The binder covered a stretch of β-strands and adjoining loops on a KTSC domain-containing protein from a Hyphomicrobiales bacterium, a surface rich in aromatic side chains and interspersed with polar ones. The design was an 83-residue minibinder that met this surface with helices 2 and 4.

Target sequence, possibly a single domain of the protein: MISLFLTALPALPGSGAERWYKCLVRASSHTGHYTFRIDAENCRVYWREIDTQMTVLFCRNGIMKALKPSALSNFDIVFFNMNTGQFYDYLSGVYDRGMCKRAERP

Starting binder: FEAAYRAASPEGQAMARRMYRSYLIQLEIIDPFMGEDAARSGNRPPLSPQQEEDYQYFRRMIRLQFLAALRAHFAEEERKRRQ

The predicted pose of the binder on its target:
């Protein structure tokens, strides 16, 4: 008797390594919503809201630091800890902490 | 960096202080236990060797990038003074 449980493989294209995250940030004056597509294997971060592939400053074991678009210095960043879900957004003296969760493909 | 800091404009000094605070926050978020306030847990396990190695790697990278950014900041402050 051949097991039928082994025949139901979903189609898994190469995009299966990419994961979507939604991050919620509570700044002093607003609540920010960010959507990222992250490929941790290839250390790539895409910021959906501004349609930008970000420059990654380092990436290892679920910890990723990326340069914000149009950064005035190498210190205008987003920082992502996929192991804890913590997110950190720094822009020219403003610090916003937040949390990220896995999300469906938007 | 002390001499460069003292020579920077008040705005340049304020920016350097904000960069330092951001550096400290980045060290907090790489702590494997920080997000759960685990330092106050009575049963927190020690880091595994791999966790310790990764933690030191992240600390080193954050420090190096902070120092590089600070160096660039003070160089720009000096350039402004010569203008």
């Amino acid at each position: 008797m051949i097991s039928l449980f082994l025949t139901a493989l979903p189609a898994l294209p190469g995009s299966g390594a990419e994961r979507w995250y939604k991050c919620l940030v509570r700044a002093s004056s607003h609540t920010g919503h960010y959507t990222f597509r992250i490929d941790a294997e290839n250390c790539r971060v895409y910021w959906r809201e501004i349609d930008t592939q970000m420059t990654v400053l380092f990436c290892r074991n679920g910890i990723m630091k990326a340069l914000k678009p149009s950064a005035l210095s190498n210190f205008d960043i987003v920082f992502f800890n996929m192991n804890t879900g913590q997110f950190y957004d720094y822009l020219s003296g403003v610090y916003d902490r937040g949390m990220c969760k896995r999300a469906e493909r938007p | 960096f002390e001499a460069a800091y003292r020579a920077a404009s008040p705005e340049g000094q304020a920016m350097a202080r904000r960069m330092y605070r951001s550096y400290l926050i980045q060290l907090e978020i790489i702590d494997p236990f920080m997000g759960e306030d685990a330092a106050r847990s009575g049963n927190r396990p020690p880091l595994s060797p791999q966790q310790e190695e990764d933690y030191q790697y992240f600390r080193r990278m954050i420090r190096l990038q902070f120092l590089a950014a600070l160096r660039a900041h003070f160089a720009e402050e000096e350039r402004k003074r010569r203008q």

All structures were modeled, and every effect on binding is a prediction drawn from them rather than a measurement. At the outset, helix 2 lay along target Phe75, Phe79, Tyr88, Tyr90 and Tyr95, while helix 4 covered target Phe58, Arg60 and Ile63. Each mutant carried one binder substitution and was compared with the best design so far.

Tyr23Arg was computed to be strongly unfavorable. Binder Tyr23 had no persistent contact with the target, and the mutant could not be docked reliably. The contacts did not explain the loss, although the ring may have supported the binder's own fold.

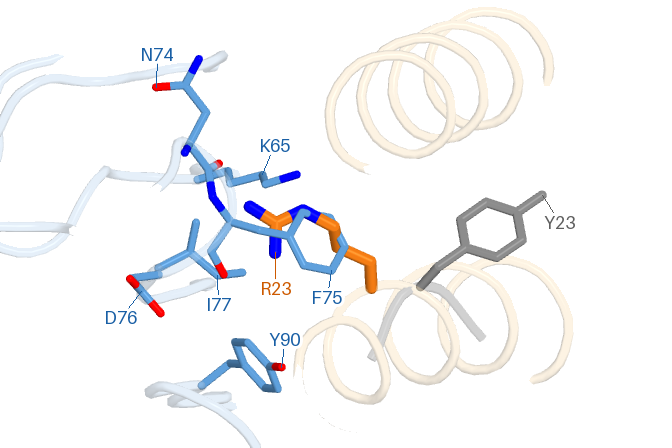
Tyr23Arg overlaid on the earlier pose near target Lys65, Phe75 and Tyr90, with the old side chain gray, the new one orange and target residues blue. Here and below, any dashes link polar atoms that lie close in one sampled model; only those that persist from model to model count as bonds in the text.

Glu28Ile also ranked far lower. Binder Glu28 had formed a salt bridge with target Arg97, and with isoleucine the placement of the binder became uncertain. A branched hydrophobic side chain was probably a poor match for this polar site.

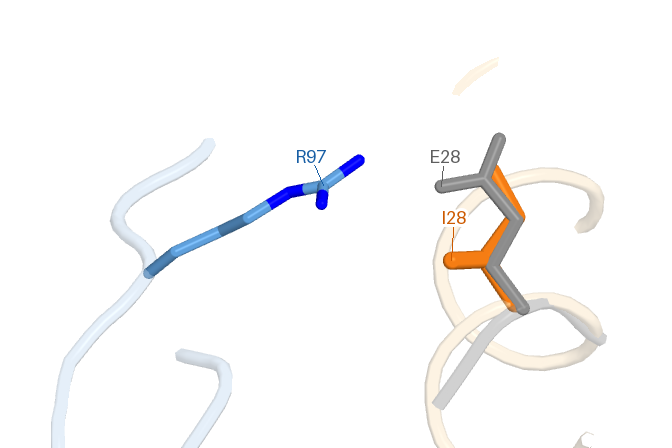
Glu28Ile overlaid on the earlier pose, with target Arg97.

With Ser22Thr, predicted affinity fell. The binder's serine had nestled against target Phe75 and Tyr90 and hydrogen-bonded to Tyr88, whereas the mutant gave no dependable binding mode. Threonine retains the hydroxyl, so its extra methyl may have crowded the rings or strained the helix.

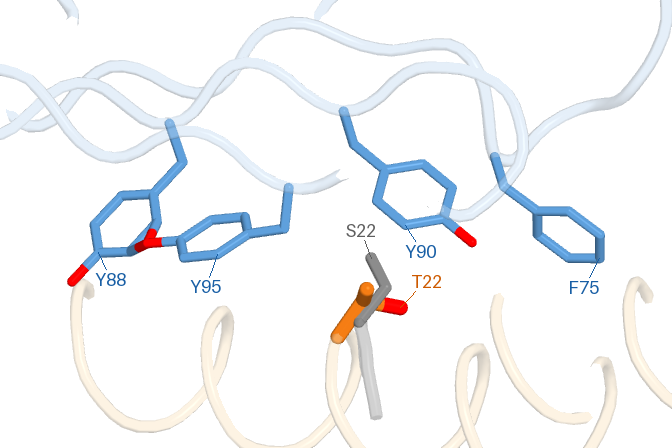
Ser22Thr among target Phe75, Tyr88, Tyr90 and Tyr95.

Phe58His was predicted to destabilize the complex greatly. Binder Phe58 had rested on the target's own Phe58, along with Arg60 and Ile63, and histidine left the modeled arrangement in doubt. Its smaller, more polar ring presumably covered this largely hydrophobic patch less well.

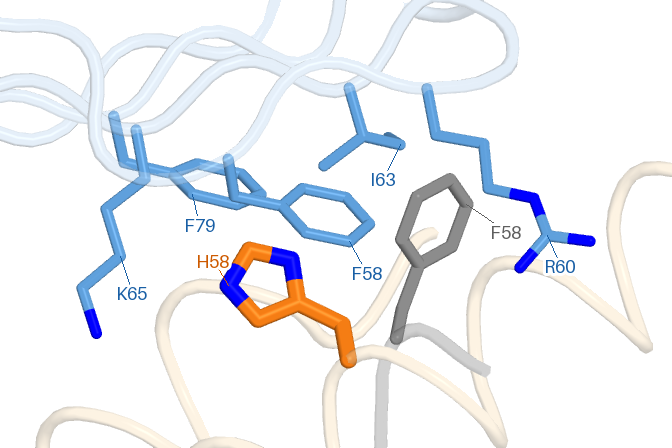
Phe58His with target Phe58, Arg60 and Ile63.

Phe33Leu raised predicted affinity sharply. Binder Phe33 had made no lasting contact, but leucine packed against target Phe79, Asn81 and Tyr88, with a backbone hydrogen bond to Asn81. The binder shifted, bringing its Ile29 against target Tyr95 and its Pro32 against Tyr88, with a backbone hydrogen bond from position 32 to target Gln86. The smaller side chain apparently let this end of helix 2 settle onto the strands. This mutant became the best design so far.

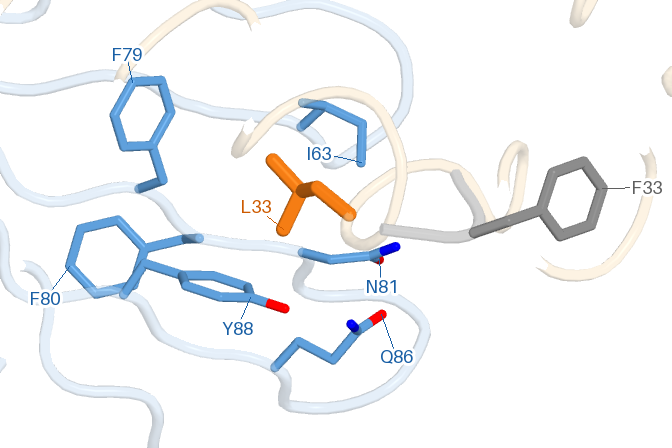
Phe33Leu, with the old binder overlaid on the new pose, near target Phe79, Asn81 and Tyr88.

Asp54Gln was expected to hurt considerably. Glutamine kept the hydrogen bond to target Asn61 but gave up the aspartate's salt bridge and packing with target Arg60. The binder also moved, trading several helix 2 contacts for others. The short, negatively charged side chain seemed to have held helix 4 in register.

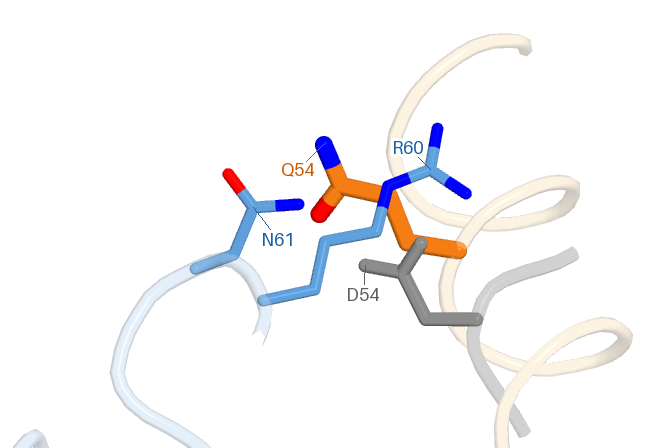
Asp54Gln with target Arg60 and Asn61.

Met19Arg left predicted affinity essentially unchanged and was not kept. Both side chains lay against target Phe75, suggesting that the aliphatic stem of arginine could stand in for methionine.

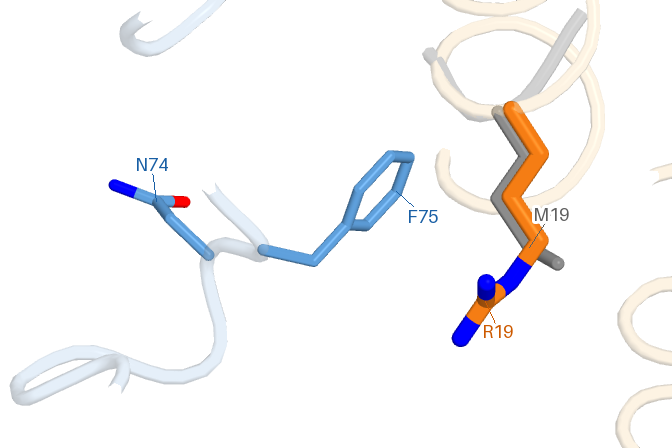
Met19Arg beside target Asn74 and Phe75.

Ile62Asn ranked lower. Asparagine exchanged the isoleucine's packing on target Phe58 for a hydrogen bond to target Lys65. Binder Ser22 and Ile29 gained contacts with target Tyr90, but binder Ile30 left target Phe79 and binder Phe58 left target Arg60. The new polar bonds evidently did not repay the lost packing.

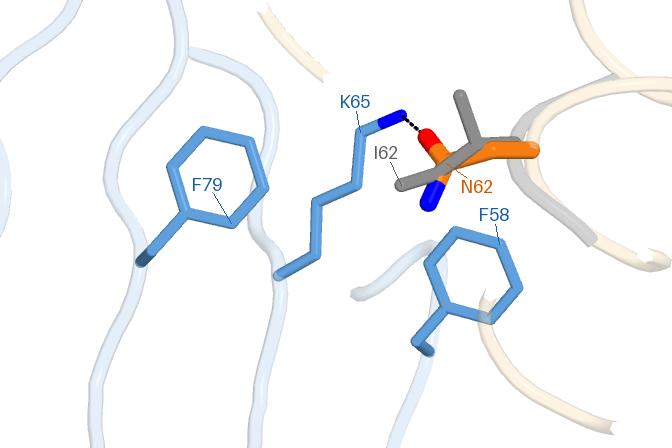
Ile62Asn with target Phe58, Lys65 and Phe79.

Predicted affinity dropped steeply with Tyr57Asp. The binder's tyrosine had packed against target Arg60, and aspartate made a salt bridge to it instead. Binder Phe58 moved off Arg60 and onto target Phe79, while binder Ile62 lost target Phe58. With binder Asp54 already pairing with the arginine, an aromatic face was probably worth more than another acid.

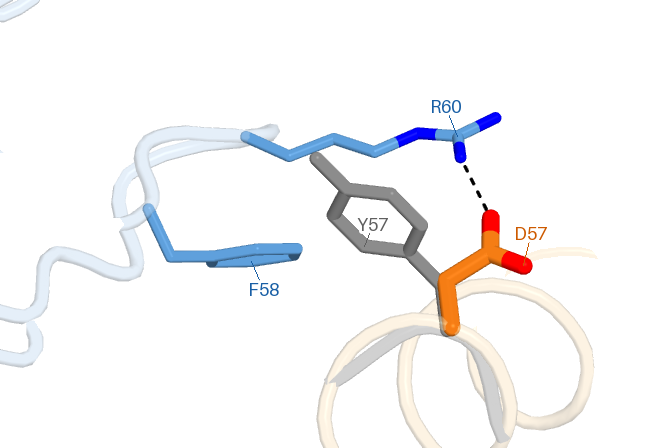
Tyr57Asp near target Phe58 and Arg60.

Leu33Met was computed to be unfavorable. Methionine preserved the leucine's contacts and reached target Ile63 and Phe80 as well, yet binder Pro32 lost its hold on target Gln86 and Tyr88. The longer, more flexible chain may have seated the helix end less well despite touching more of the target.

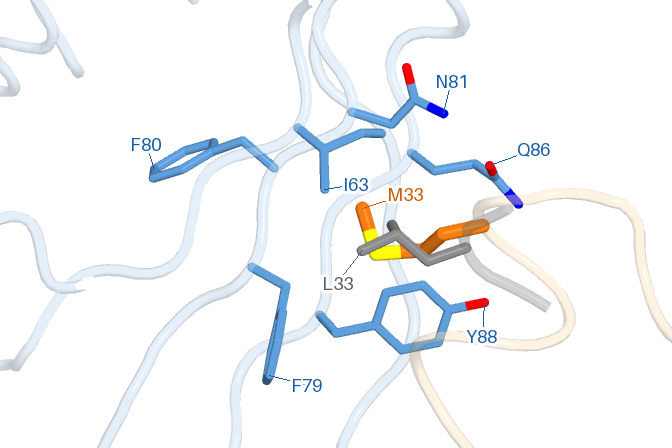
Leu33Met among target Ile63, Phe79, Phe80, Asn81 and Tyr88.

Pro32Lys was predicted to stabilize the complex. Lysine gave up the backbone hydrogen bond to target Gln86 but lay across both Tyr88 and Tyr95. Binder Arg18, Ser22 and Glu28 gained hydrogen bonds to target Ser92, Tyr90 and Tyr95, respectively, although binder Ile30 lost target Phe79. Longer reach and the removal of a proline from the helix could both have contributed. The substitution was carried forward with Phe33Leu in the best design so far.

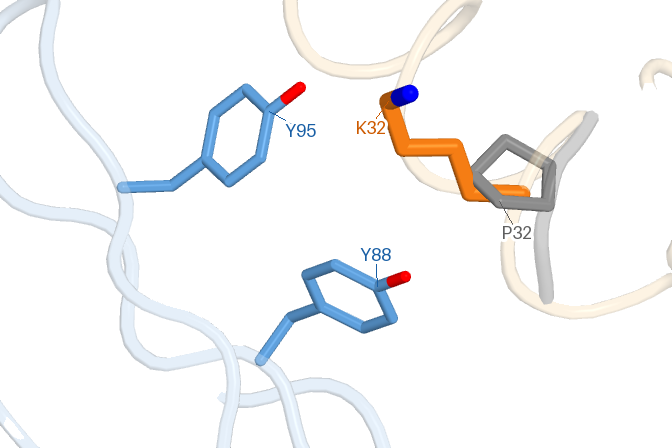
Pro32Lys with target Tyr88 and Tyr95.

Met61Gln was computed to be neutral and was not adopted. Glutamine leaned on target Phe58 as methionine had, so a side chain of similar length seemed sufficient even with a polar tip.

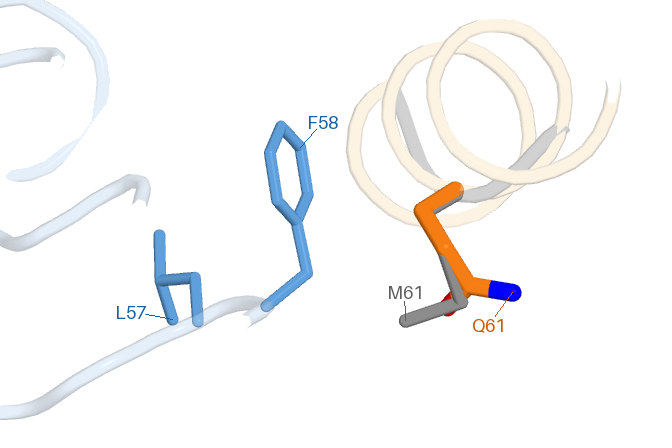
Met61Gln near target Leu57 and Phe58.

Phe58Tyr ranked about level with the best design so far, which stayed in place. The ring kept its contacts with target Phe58, Arg60 and Ile63, and the hydroxyl added a hydrogen bond to the Arg60 backbone. Nearby contacts were reshuffled, with binder Leu33 leaving the side of target Phe80 and Asn81 that it had packed against, and the added bond brought no net predicted gain.

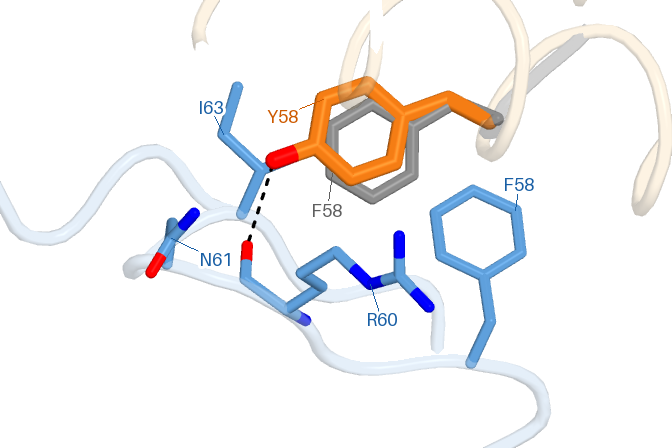
Phe58Tyr with target Phe58, Arg60, Asn61 and Ile63.

Phe58Leu was expected to hurt. Leucine still touched target Phe58 and Ile63 but no longer reached Arg60, and a new salt bridge between binder Glu53 and that arginine did not compensate. Hydrophobicity alone seemed insufficient without the breadth of a six-membered ring.

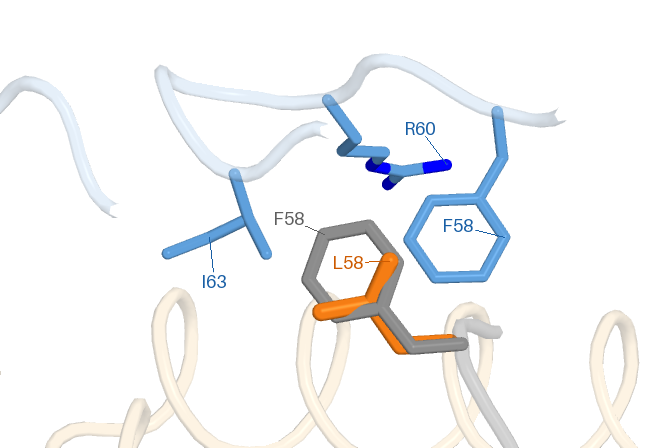
Phe58Leu with target Phe58, Arg60 and Ile63.

For Phe58Lys, predicted affinity fell markedly, and no trustworthy model of the complex emerged. Lysine removed the ring and would have put a positive charge beside target Arg60, either of which could have disrupted this patch.

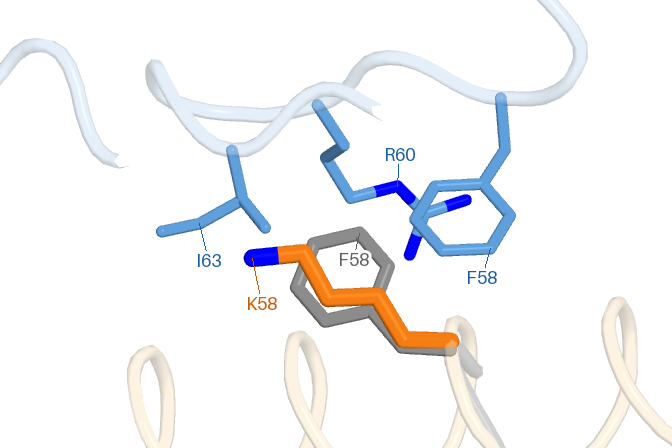
Phe58Lys overlaid on the earlier pose, with target Phe58, Arg60 and Ile63.

Glu28Gln made little difference to predicted affinity and was not retained. Binder Glu28 by then packed against and hydrogen-bonded to target Tyr95, which glutamine only grazed. Neither that bond nor the negative charge appeared essential here. The earlier loss with isoleucine, seen in a different background, might therefore have reflected its branching or lack of polarity.

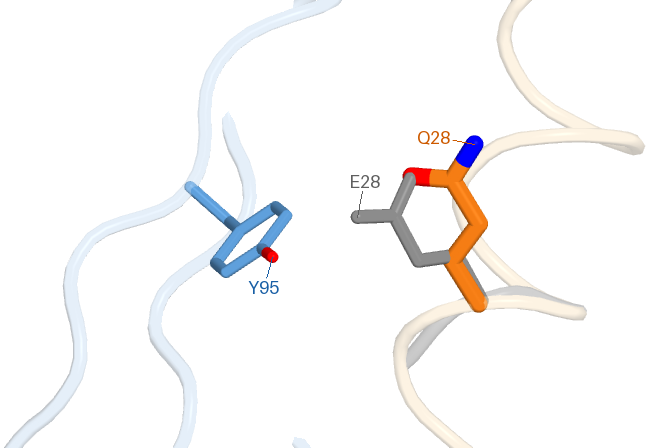
Glu28Gln beside target Tyr95.

Lys32Leu was expected neither to help nor to hurt, and lysine remained. Leucine covered the same target Tyr88 and Tyr95 and restored the backbone hydrogen bond to target Gln86. The benefit of lysine over proline thus probably owed little to its charge.

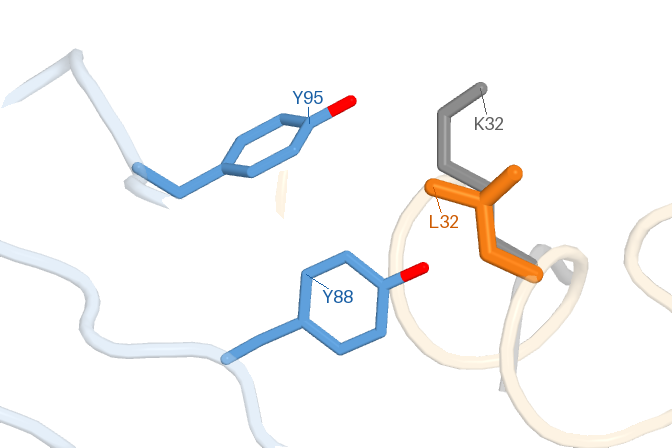
Lys32Leu with target Tyr88 and Tyr95.

The best design overall was Pro32Lys + Phe33Leu, which ranked far higher than the starting binder and had a confidently predicted interface.

Final binder: FEAAYRAASPEGQAMARRMYRSYLIQLEIIDKLMGEDAARSGNRPPLSPQQEEDYQYFRRMIRLQFLAALRAHFAEEERKRRQ

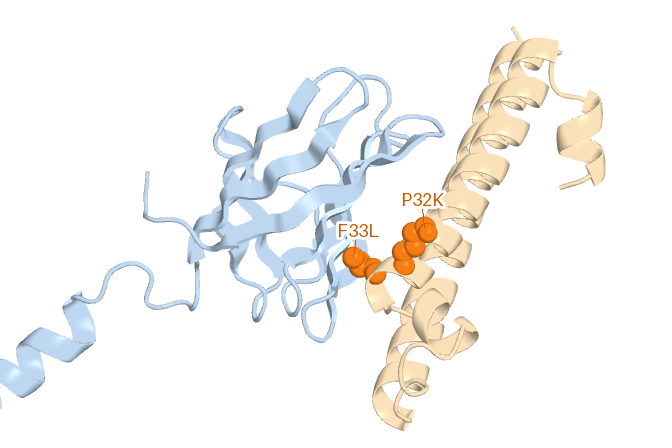
The whole final complex, with the target pale blue, the binder pale orange and the Pro32Lys + Phe33Leu side chains as orange spheres.

The predictions favored a binder that laid helix 2 closely along the target's aromatic residues. Leucine was preferred to phenylalanine or methionine at binder position 33, against target Phe79, Asn81 and Tyr88. Lysine or leucine at position 32 covered target Tyr88 and Tyr95, and serine was preferred to threonine at position 22, beside target Phe75 and Tyr90. Binder Ile25 and Ile29 added packing on the tyrosines, and binder Gln26 and Gln65 hydrogen-bonded to target Lys65, though none of these was varied.

On helix 4, the predictions favored aspartate at position 54 and tyrosine at 57 to engage target Arg60, phenylalanine or tyrosine at 58 over target Phe58, Arg60 and Ile63, and isoleucine at 62 against target Phe58. Binder positions 19 and 61 tolerated long polar side chains, and position 28 accepted glutamate or glutamine. The models argued against proline at 32, isoleucine at 28, arginine in place of Tyr23, neutralizing Asp54, and smaller or charged residues at 58. Above all, they disfavored giving up aromatic or hydrophobic packing around target Phe58 and Arg60 in exchange for a new hydrogen bond or salt bridge.